Researcher: The target is a DUF721 domain-containing protein from a Deltaproteobacteria bacterium: MTKKRYNISSVKPAYSIISEVMGSSPWIKDGMTLGAILNNWELIAGDNHKSLKPVELKNGKLLIQVPDSVWLNDVQYYKEDLRTKINQFLGSEIVKELKFYIK

The starting antibody Fv is: VH: QVQLQQSGAELVKPGASVKLSCKASGYTSSFHFMQWVKQRPGQGLEWIGEIDLSTGFTNYNQKFKGKATLTVDTSSSTAYMQLSSLTSEDSAVYYCANHSRGSFYWGQGTTLTVSS VL: DVVMTQTPLSLPVSLGDQASISCRSSQSVVDSDGNTFVHWYLQKPGQSPKLLIYKVSNRASGVPDRFSGSGSGTDFTLKISRVEAEDLGVYFCSQKYNGTDTFGGGTKLEIK

Co-folded model of the target and the binder:
């Protein structure tokens, strides 16, 4: 399988465009932000994009599905790195917290 | 078991640059961050930064910005660290390390000697 | 940045003694989910560090039960109940908080 590799720092933040167009409604902004994350999830999550599934963003809390308890334990070591990558893509500190649960 | 094989010892002159490598093998982890750590003789460990082996995302210790540049060749699972404008303060053993499934794996270290 | 202050710098012991090594962080390193990523390593001369204890108190695979870790917040301790010759070397604590790693200065465990 051939994968395109992108330097995430070179990608223009899609969220800055969304924020400019959208009003101040919290749930519309959360929905658009989740959409931006999902549309770019392979770039953000790399090799893990099929196993980690963002499902909800609400009040800065991003809920992510994982396949099993091995994944749940392992991801705790990387969750701050993952949060940093997501917020770098978004262009600001939008995601305050990641929460993981098993499918 | 993950094994990390680092490039051999380097003897370089002040002002030069050097590129150190760390090849991962036996890799089964879901998360692919490679850490780089400096250890000067008789001293403790300093974290330099990390690189995501699948995306190339980097996160640096502020102290090492401008000194260290991390890159990756994803096809060979090889991480690289370039150290620039070398001085005697850069003489150290440099380790790569990887966290996989609750375990930490360390390379054997690469000794860099900066001498006129 | 979080500073990890490790004491003592040198710990002379006789074989069979109990040993205790301390690390103190400059601020709390507990994340919003209650995780504390404080780890302990042993480095023998000419070798790379090897993991002993992860997340404060969990022994890594193959580490004897004479090693134990404890602590919370800012104060962390590694204990060796009965020092054996293979335990000699330099011990380091580490932490990861807000995406950055720092290490303690090391403790040399050596024979009196």
């Amino acid at each position: 399988m051939t994968k395109k590799r992108y330097n995430i720092s070179s990608v223009k933040p899609a969220y800055s465009i969304i924020s400019e167009v959208m009003g101040s409604s919290p749930w519309i902004k959360d929905g658009m932000t989740l959409g931006a994350i999902l549309n770019n999830w392979e770039l953000i999550a790399g090799d893990n994009h099929k196993s980690l599934k963002p499902v909800e963003l609400k009040n800065g809390k991003l809920l992510i599905q994982v396949p099993d308890s091995v994944w749940l334990n392992d991801v705790q070591y990387y969750k701050e790195d993952l949060r940093t990558k997501i917020n770098q893509f978004l262009g600001s500190e939008i995601v305050k917290e990641l929460k993981f649960y098993i499918k | 078991q993950v094994q990390l094989q680092q490039s051999g010892a380097e003897l370089v002159k002040p002002g030069a640059s050097v590129k150190l490598s760390c090849k991962a093998s036996g890799y089964t982890s879901s998360f692919h961050f490679m850490q780089w750590v400096k250890q000067r003789p008789g001293q403790g460990l300093e974290w330099i930064g990390e690189i995501d082996l699948s995306t190339g995302f980097t996160n640096y210790n502020q102290k090492f910005k401008g000194k260290a540049t991390l890159t990756v060749d994803t096809s060979s699972s090889t991480a690289y660290m370039q150290l620039s404008s070398l001085t005697s303060e850069d003489s150290a053993v440099y380790y790569c390390a990887n966290h996989s499934r609750g375990s930490f794996y360390w390379g054997q270290g690469t000794t860099l000697t900066v001498s006129s | 940045d979080v500073v990890m202050t490790q004491t003592p710098l040198s710990l002379p012991v006789s074989l069979g003694d109990q040993a205790s090594i301390s690390c103190r962080s400059s601020q709390s390193v507990v994340d919003s989910d209650g995780n504390t990523f404080v780890h302990w390593y042993l480095q023998k001369p000419g070798q790379s560090p090897k993991l002993l204890i992860y997340k404060v108190s969990n022994r890594a695979s193959g580490v004897p039960d004479r090693f134990s870790g404890s602590g919370s917040g800012t104060d962390f301790t590694l204990k060796i109940s009965r020092v054996e010759a293979e335990d000699l070397g330099v011990y380091f604590c580490s932490q990861k908080y807000n995406g950055t790693d720092t290490f303690g200065g090391g403790t040399k465990l050596e024979i009196k």

Modeller: Every structure and binding outcome here is predicted, and none is measured.

Researcher: Numbering sequentially along each chain, what does VL Gly99His in CDR-L3 do?

Modeller: Predicted affinity is about the same. The glycine only grazes target Glu80 and Asp81, whereas histidine rests against both and hydrogen-bonds to target Asp81 and Thr84. VH gains contacts too, yet the additions bring no clear benefit, and the starting design stays.

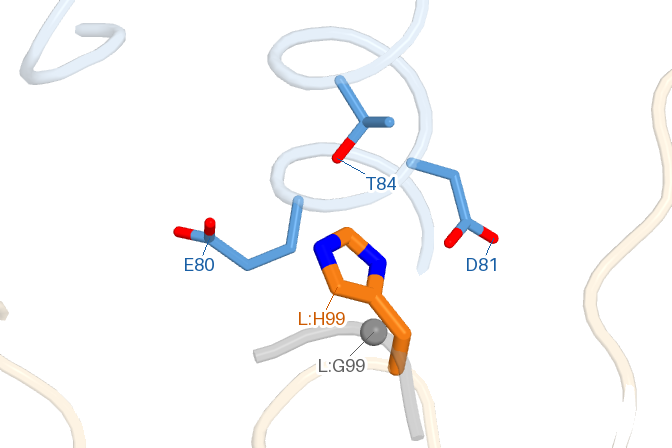
VL Gly99His beside target Glu80, Asp81 and Thr84, with the old side chain gray, the new one orange and target residues blue. Only one of the repeated predictions is pictured each time, with dashes for its possible hydrogen bonds; some don't hold up in repeat predictions, and the text doesn't count them.

Researcher: What about VL Asp33Trp in CDR-L1?

Modeller: Predicted affinity falls. The aspartate forms salt bridges with target Lys79 and Lys99, despite lying near target Glu97. The tryptophan design cannot be placed reliably, so its contacts are unknown, but removing a negative charge beside those lysines is a plausible cost. The aspartate stays.

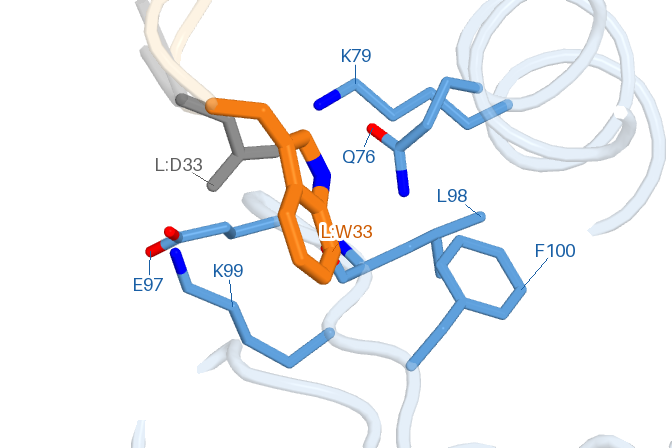
VL Asp33Trp laid onto the earlier design's pose, near target Lys79, Glu97 and Lys99.

Researcher: And VH Phe57Trp in CDR-H2?

Modeller: Predicted affinity is far higher, making this the best design so far. Phenylalanine lies against target Ile8, Thr84, Lys85 and Gln88. Tryptophan trades Ile8 for target Asp81, keeps the others and adds a hydrogen bond to Gln88. Its larger ring probably suits this helix face because it covers the surface while offering an NH donor that phenylalanine lacks. Contacts also shift elsewhere, including a new hydrogen bond from VH Ser54 to the backbone of target Asp47.

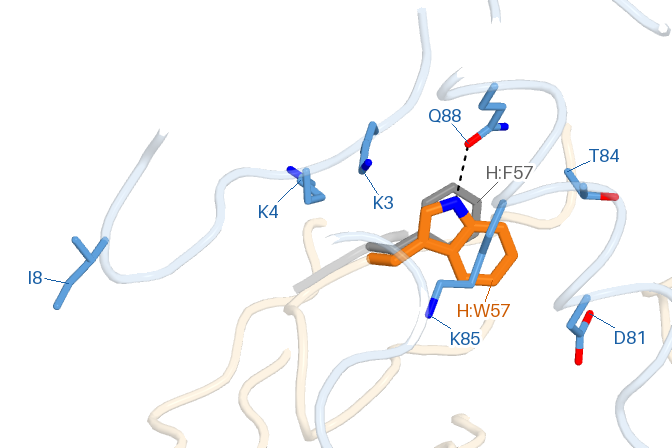
VH Phe57Trp with target Ile8, Asp81, Thr84, Lys85 and Gln88.

Researcher: With that tryptophan carried forward, how does VL Lys96Arg in CDR-L3 fare?

Modeller: Predicted affinity rises, and the swap is kept. Lysine already forms a salt bridge with target Asp81 and leans on target Tyr77. Arginine does both and also hydrogen-bonds to the Tyr77 backbone. Its broad guanidinium group has several donors, which likely lets it serve the acid and the backbone together.

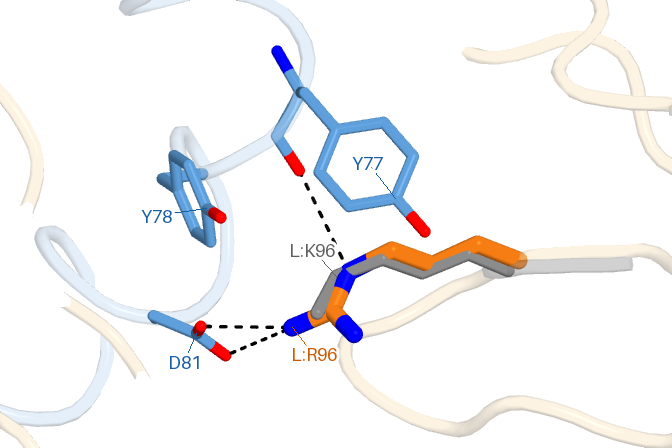
VL Lys96Arg with target Tyr77, Tyr78 and Asp81.

Researcher: What happens with VH Ser30Gly in CDR-H1?

Modeller: This design has higher predicted affinity and becomes the best design so far. Serine sits against target Trp71, while glycine only skims target Asn48, Trp71 and Asp74. The new contacts appear in CDR-H3, where VH Arg101 now meets Trp71 and forms a salt bridge with Asp74. Removing the side chain may give the neighbouring loops room or flexibility to settle against this helix.

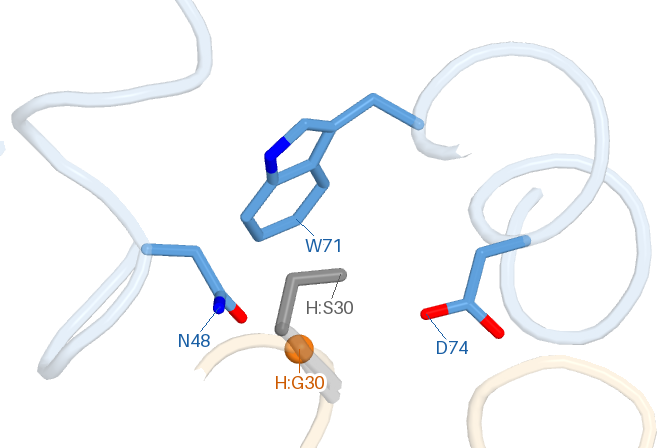
VH Ser30Gly near target Asn48, Trp71 and Asp74.

Researcher: And VH Gly30Asp at the same position?

Modeller: Predicted affinity is lower, so glycine remains. Where glycine made only glancing contact, aspartate puts a negative charge near target Asp74, and VH Arg101 loses its Trp71 packing and Asp74 salt bridge. Repulsion between the acids is a likely cause, perhaps together with the return of a side chain.

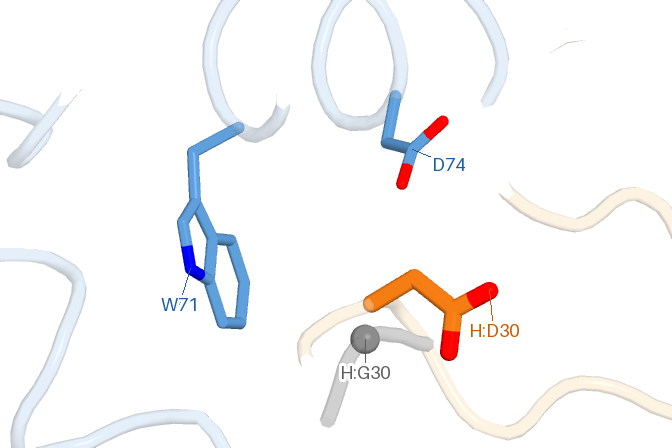
VH Gly30Asp with target Trp71 and Asp74.

Researcher: How does VH His99Phe in CDR-H3 compare?

Modeller: Predicted affinity holds about level, and histidine is retained. Both residues lie against target Tyr77 and make a backbone hydrogen bond to target Tyr78. Phenylalanine adds packing with Tyr78, while VH Arg101 gives up its Trp71 contact and Asp74 salt bridge. Either ring seems acceptable beside the tyrosines, and the gains and losses may cancel.

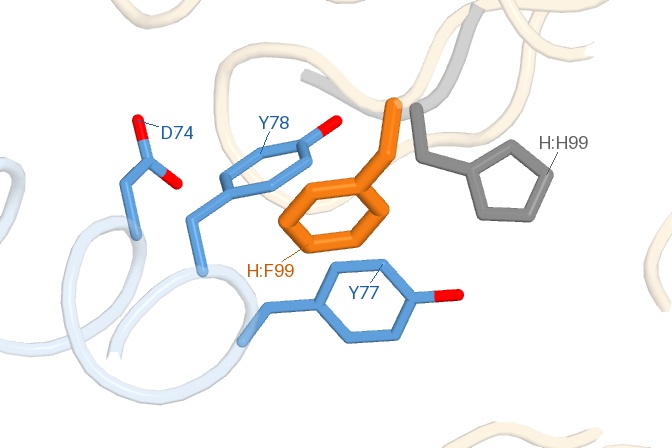
VH His99Phe among target Asp74, Tyr77 and Tyr78.

Researcher: What does VL Asp101Tyr in CDR-L3 do?

Modeller: Predicted affinity falls, and the swap is dropped. Aspartate brushes target Tyr77, but tyrosine finds no lasting contact with the target. Although other contacts form with target Tyr77 and Tyr78, VH His32 loses its hydrogen bond to target Asp47, and VH Arg101 loses its Trp71 packing and its backbone hydrogen bond to Asp74. The bulky ring may be disturbing nearby loops.

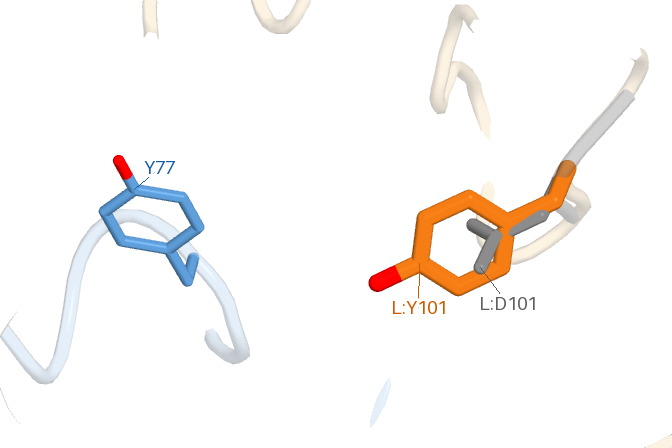
VL Asp101Tyr shown with target Tyr77.

Researcher: And VL Asp101Glu?

Modeller: There is little change in predicted affinity. Glutamate keeps the charge and reaches farther, turning a faint contact with target Tyr77 into a hydrogen bond. VH Arg101 loses its Trp71 packing and Asp74 salt bridge, possibly offsetting that. Either acid appears tolerable, and aspartate stays.

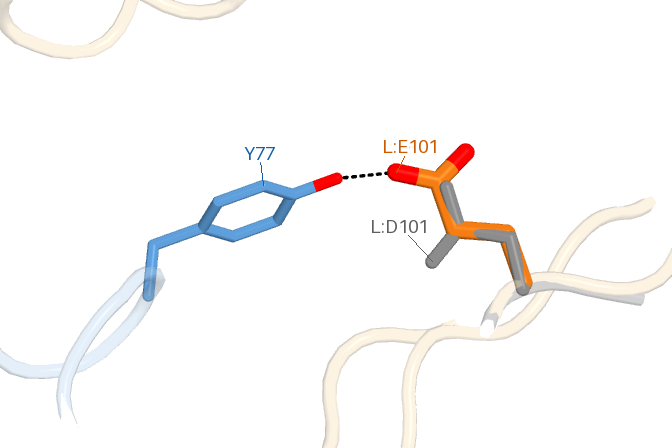
VL Asp101Glu shown with target Tyr77.

Researcher: What about VH Ser54Lys in CDR-H2?

Modeller: Predicted affinity falls sharply. Serine nestles against target Gly46 and Asp47 and hydrogen-bonds to the Asp47 backbone. Lysine forms a salt bridge with Asp47 but gives up that backbone bond and the Gly46 contact. VH His32 also loses its bond to Asp47, and VH Phe31 its contact with target Trp71. This target loop seems to need a small polar partner at close range, and an opposite charge on a long side chain does not compensate. Serine is kept.

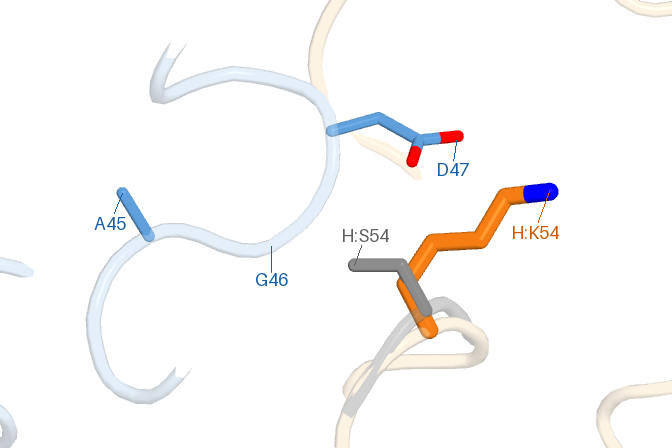
VH Ser54Lys beside target Ala45, Gly46 and Asp47.

Researcher: How does VL Ser32Glu in CDR-L1 turn out?

Modeller: Predicted affinity is essentially unchanged, so the swap is not adopted. Serine hardly reaches target Lys79 and Glu97. Glutamate sits near the like charges of target Glu80 and Glu97, and VH Arg101 comes off target Trp71. The contacts do not explain why this is tolerated.

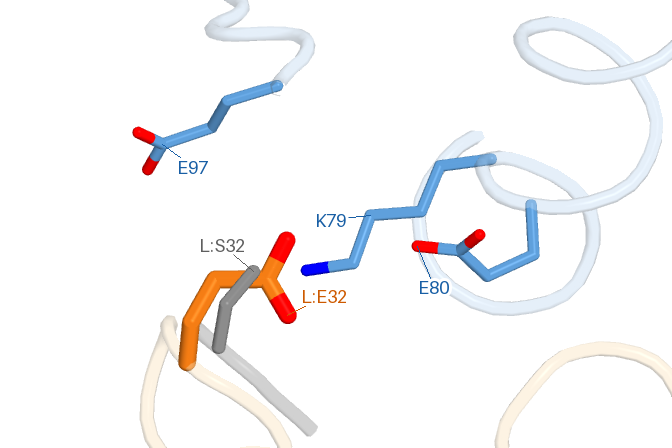
VL Ser32Glu near target Lys79, Glu80 and Glu97.

Researcher: And VL Asn98Met in CDR-L3?

Modeller: Predicted affinity stays about where it was. Methionine lies against target Glu80, which asparagine only grazes, and VH Trp57 picks up target Ile8. Against that, VH His32 loses its bond to target Asp47 and VH Arg101 its packing with target Trp71. It looks like an even exchange, and asparagine remains.

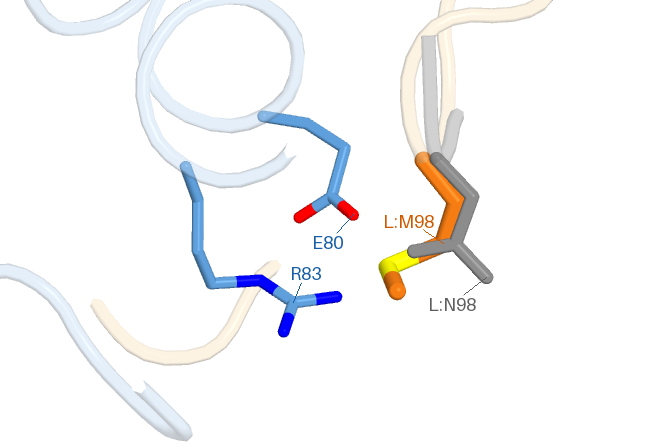
VL Asn98Met with target Glu80 and Arg83.

Researcher: What does VH His99Glu in CDR-H3 give?

Modeller: Lower predicted affinity, so histidine stays. Glutamate preserves the packing with target Tyr77 and the backbone bond to target Tyr78, and even adds a hydrogen bond to Tyr78. But it brings a negative charge close to target Asp74, and VH loses contacts with target Gly46, Asp47 and Trp71. Since phenylalanine is tolerated here, the likely problem is the charge, the missing ring or both.

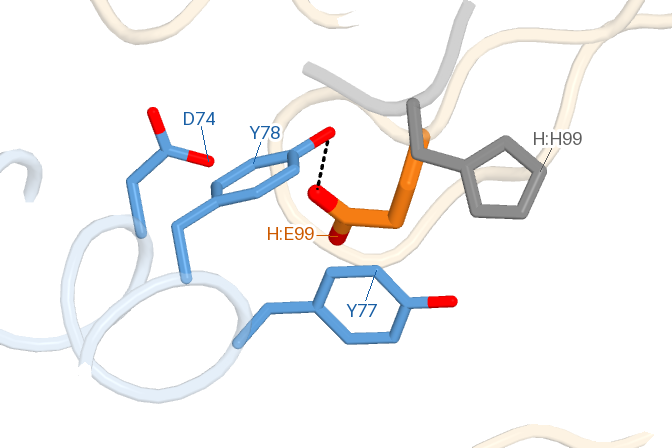
VH His99Glu among target Asp74, Tyr77 and Tyr78.

Researcher: How about VH Phe31Trp in CDR-H1?

Modeller: Predicted affinity is lower than for the best design so far. Phenylalanine fits among target Asn48, Leu52, Trp71, Asp74, Val75 and Tyr78. Tryptophan reaches target Leu82 but lets go of Trp71, and VH Arg101 loses its salt bridge with Asp74. This largely hydrophobic pocket probably matches the smaller ring better, and phenylalanine is retained.

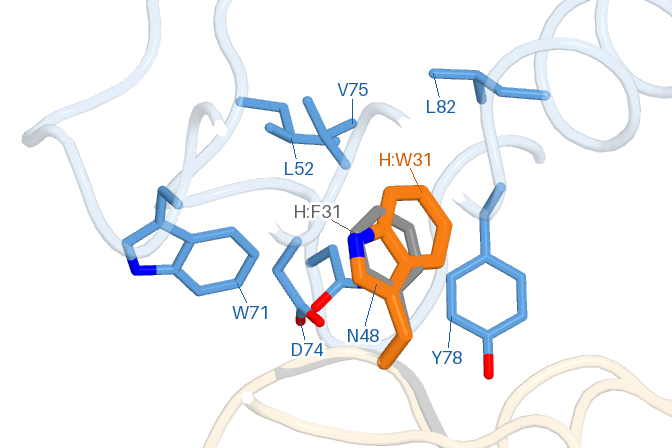
VH Phe31Trp with target Asn48, Leu52, Trp71, Asp74, Val75, Tyr78 and Leu82.

Researcher: And VL Gly99Asn in CDR-L3?

Modeller: Predicted affinity hardly moves. Asparagine settles against target Glu80 and Asp81, which glycine only skims, and hydrogen-bonds to target Thr84, while VH His32 loses its bond to target Asp47. As with histidine here, there seems to be room for a polar side chain but no net reward. Glycine stays.

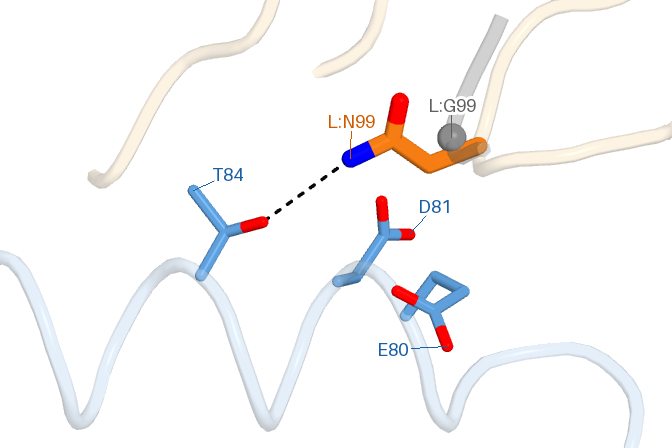
VL Gly99Asn beside target Glu80, Asp81 and Thr84.

Researcher: What happens with VL Arg96Tyr in CDR-L3?

Modeller: Predicted affinity is far lower, and arginine is kept. Tyrosine hydrogen-bonds to target Asp81, but arginine's salt bridge is gone, along with its packing and backbone bond at target Tyr77. VH Ser54 also loses contacts with target Gly46 and Asp47. Lysine and arginine both pair with Asp81, so positive charge is probably central here, with arginine's extra bond a further advantage.

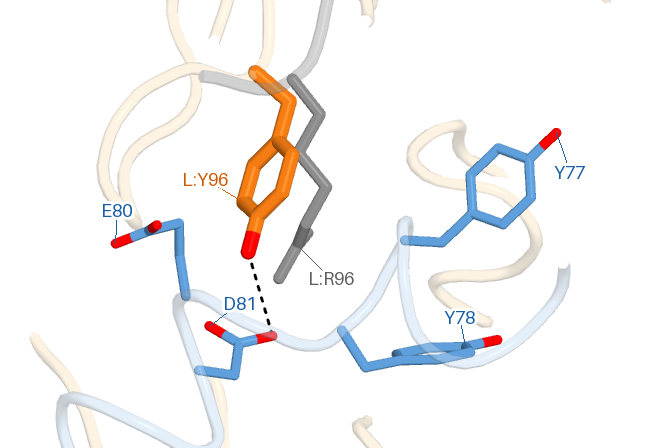
VL Arg96Tyr with target Tyr77, Tyr78, Glu80 and Asp81.

Researcher: Which design is best overall?

Modeller: The one carrying VH Ser30Gly + VH Phe57Trp + VL Lys96Arg. Its predicted affinity is far higher than the starting design's, and its interface is modelled with confidence.

Its sequence is: VH: QVQLQQSGAELVKPGASVKLSCKASGYTSGFHFMQWVKQRPGQGLEWIGEIDLSTGWTNYNQKFKGKATLTVDTSSSTAYMQLSSLTSEDSAVYYCANHSRGSFYWGQGTTLTVSS VL: DVVMTQTPLSLPVSLGDQASISCRSSQSVVDSDGNTFVHWYLQKPGQSPKLLIYKVSNRASGVPDRFSGSGSGTDFTLKISRVEAEDLGVYFCSQRYNGTDTFGGGTKLEIK

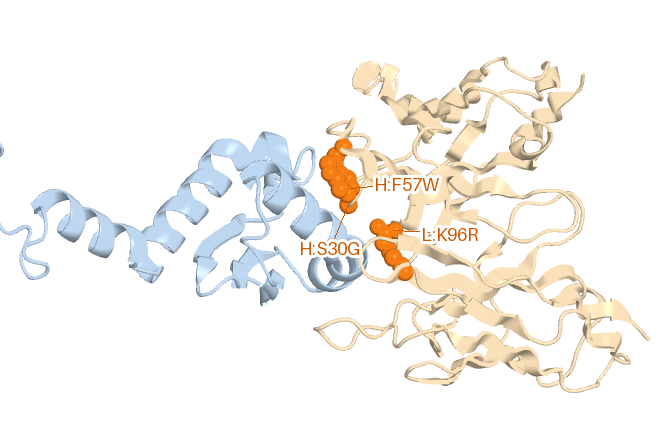
The whole final complex, with the target pale blue, the binder pale orange and the side chains that differ from the start as orange spheres.

Researcher: So what does this target want from a binder?

Modeller: The predictions favor aromatic rings and well-placed charges along the target's helical stretch from Val70 to Gln88. Ring size should match the site: phenylalanine at VH 31 for the pocket by target Trp71 and Tyr78, tryptophan at VH 57 by target Thr84, Lys85 and Gln88, and histidine or phenylalanine at VH 99 by target Tyr77.

They favor arginine at VL 96, engaging both target Asp81 and Tyr77, and aspartate at VL 33, facing target Lys79. Small residues matter too, with glycine at VH 30 and serine at VH 54 against the target's Gly46–Asp47 loop. The modelled interface also has salt bridges from VH Arg101, VH Asp52 and VL Asp31 to target Asp74, Lys85 and Lys79 respectively, though no swap tests those positions.

The predictions argue against acids at VH 30 or VH 99 near target Asp74, lysine at VH 54, tryptophan at VH 31, and bulky aromatics in place of the charged residues at VL 33, VL 96 or VL 101. Extra contacts at VL 98 and VL 99 leave predicted affinity about level, so a new contact is best weighed alongside whatever shifts in the rest of the interface.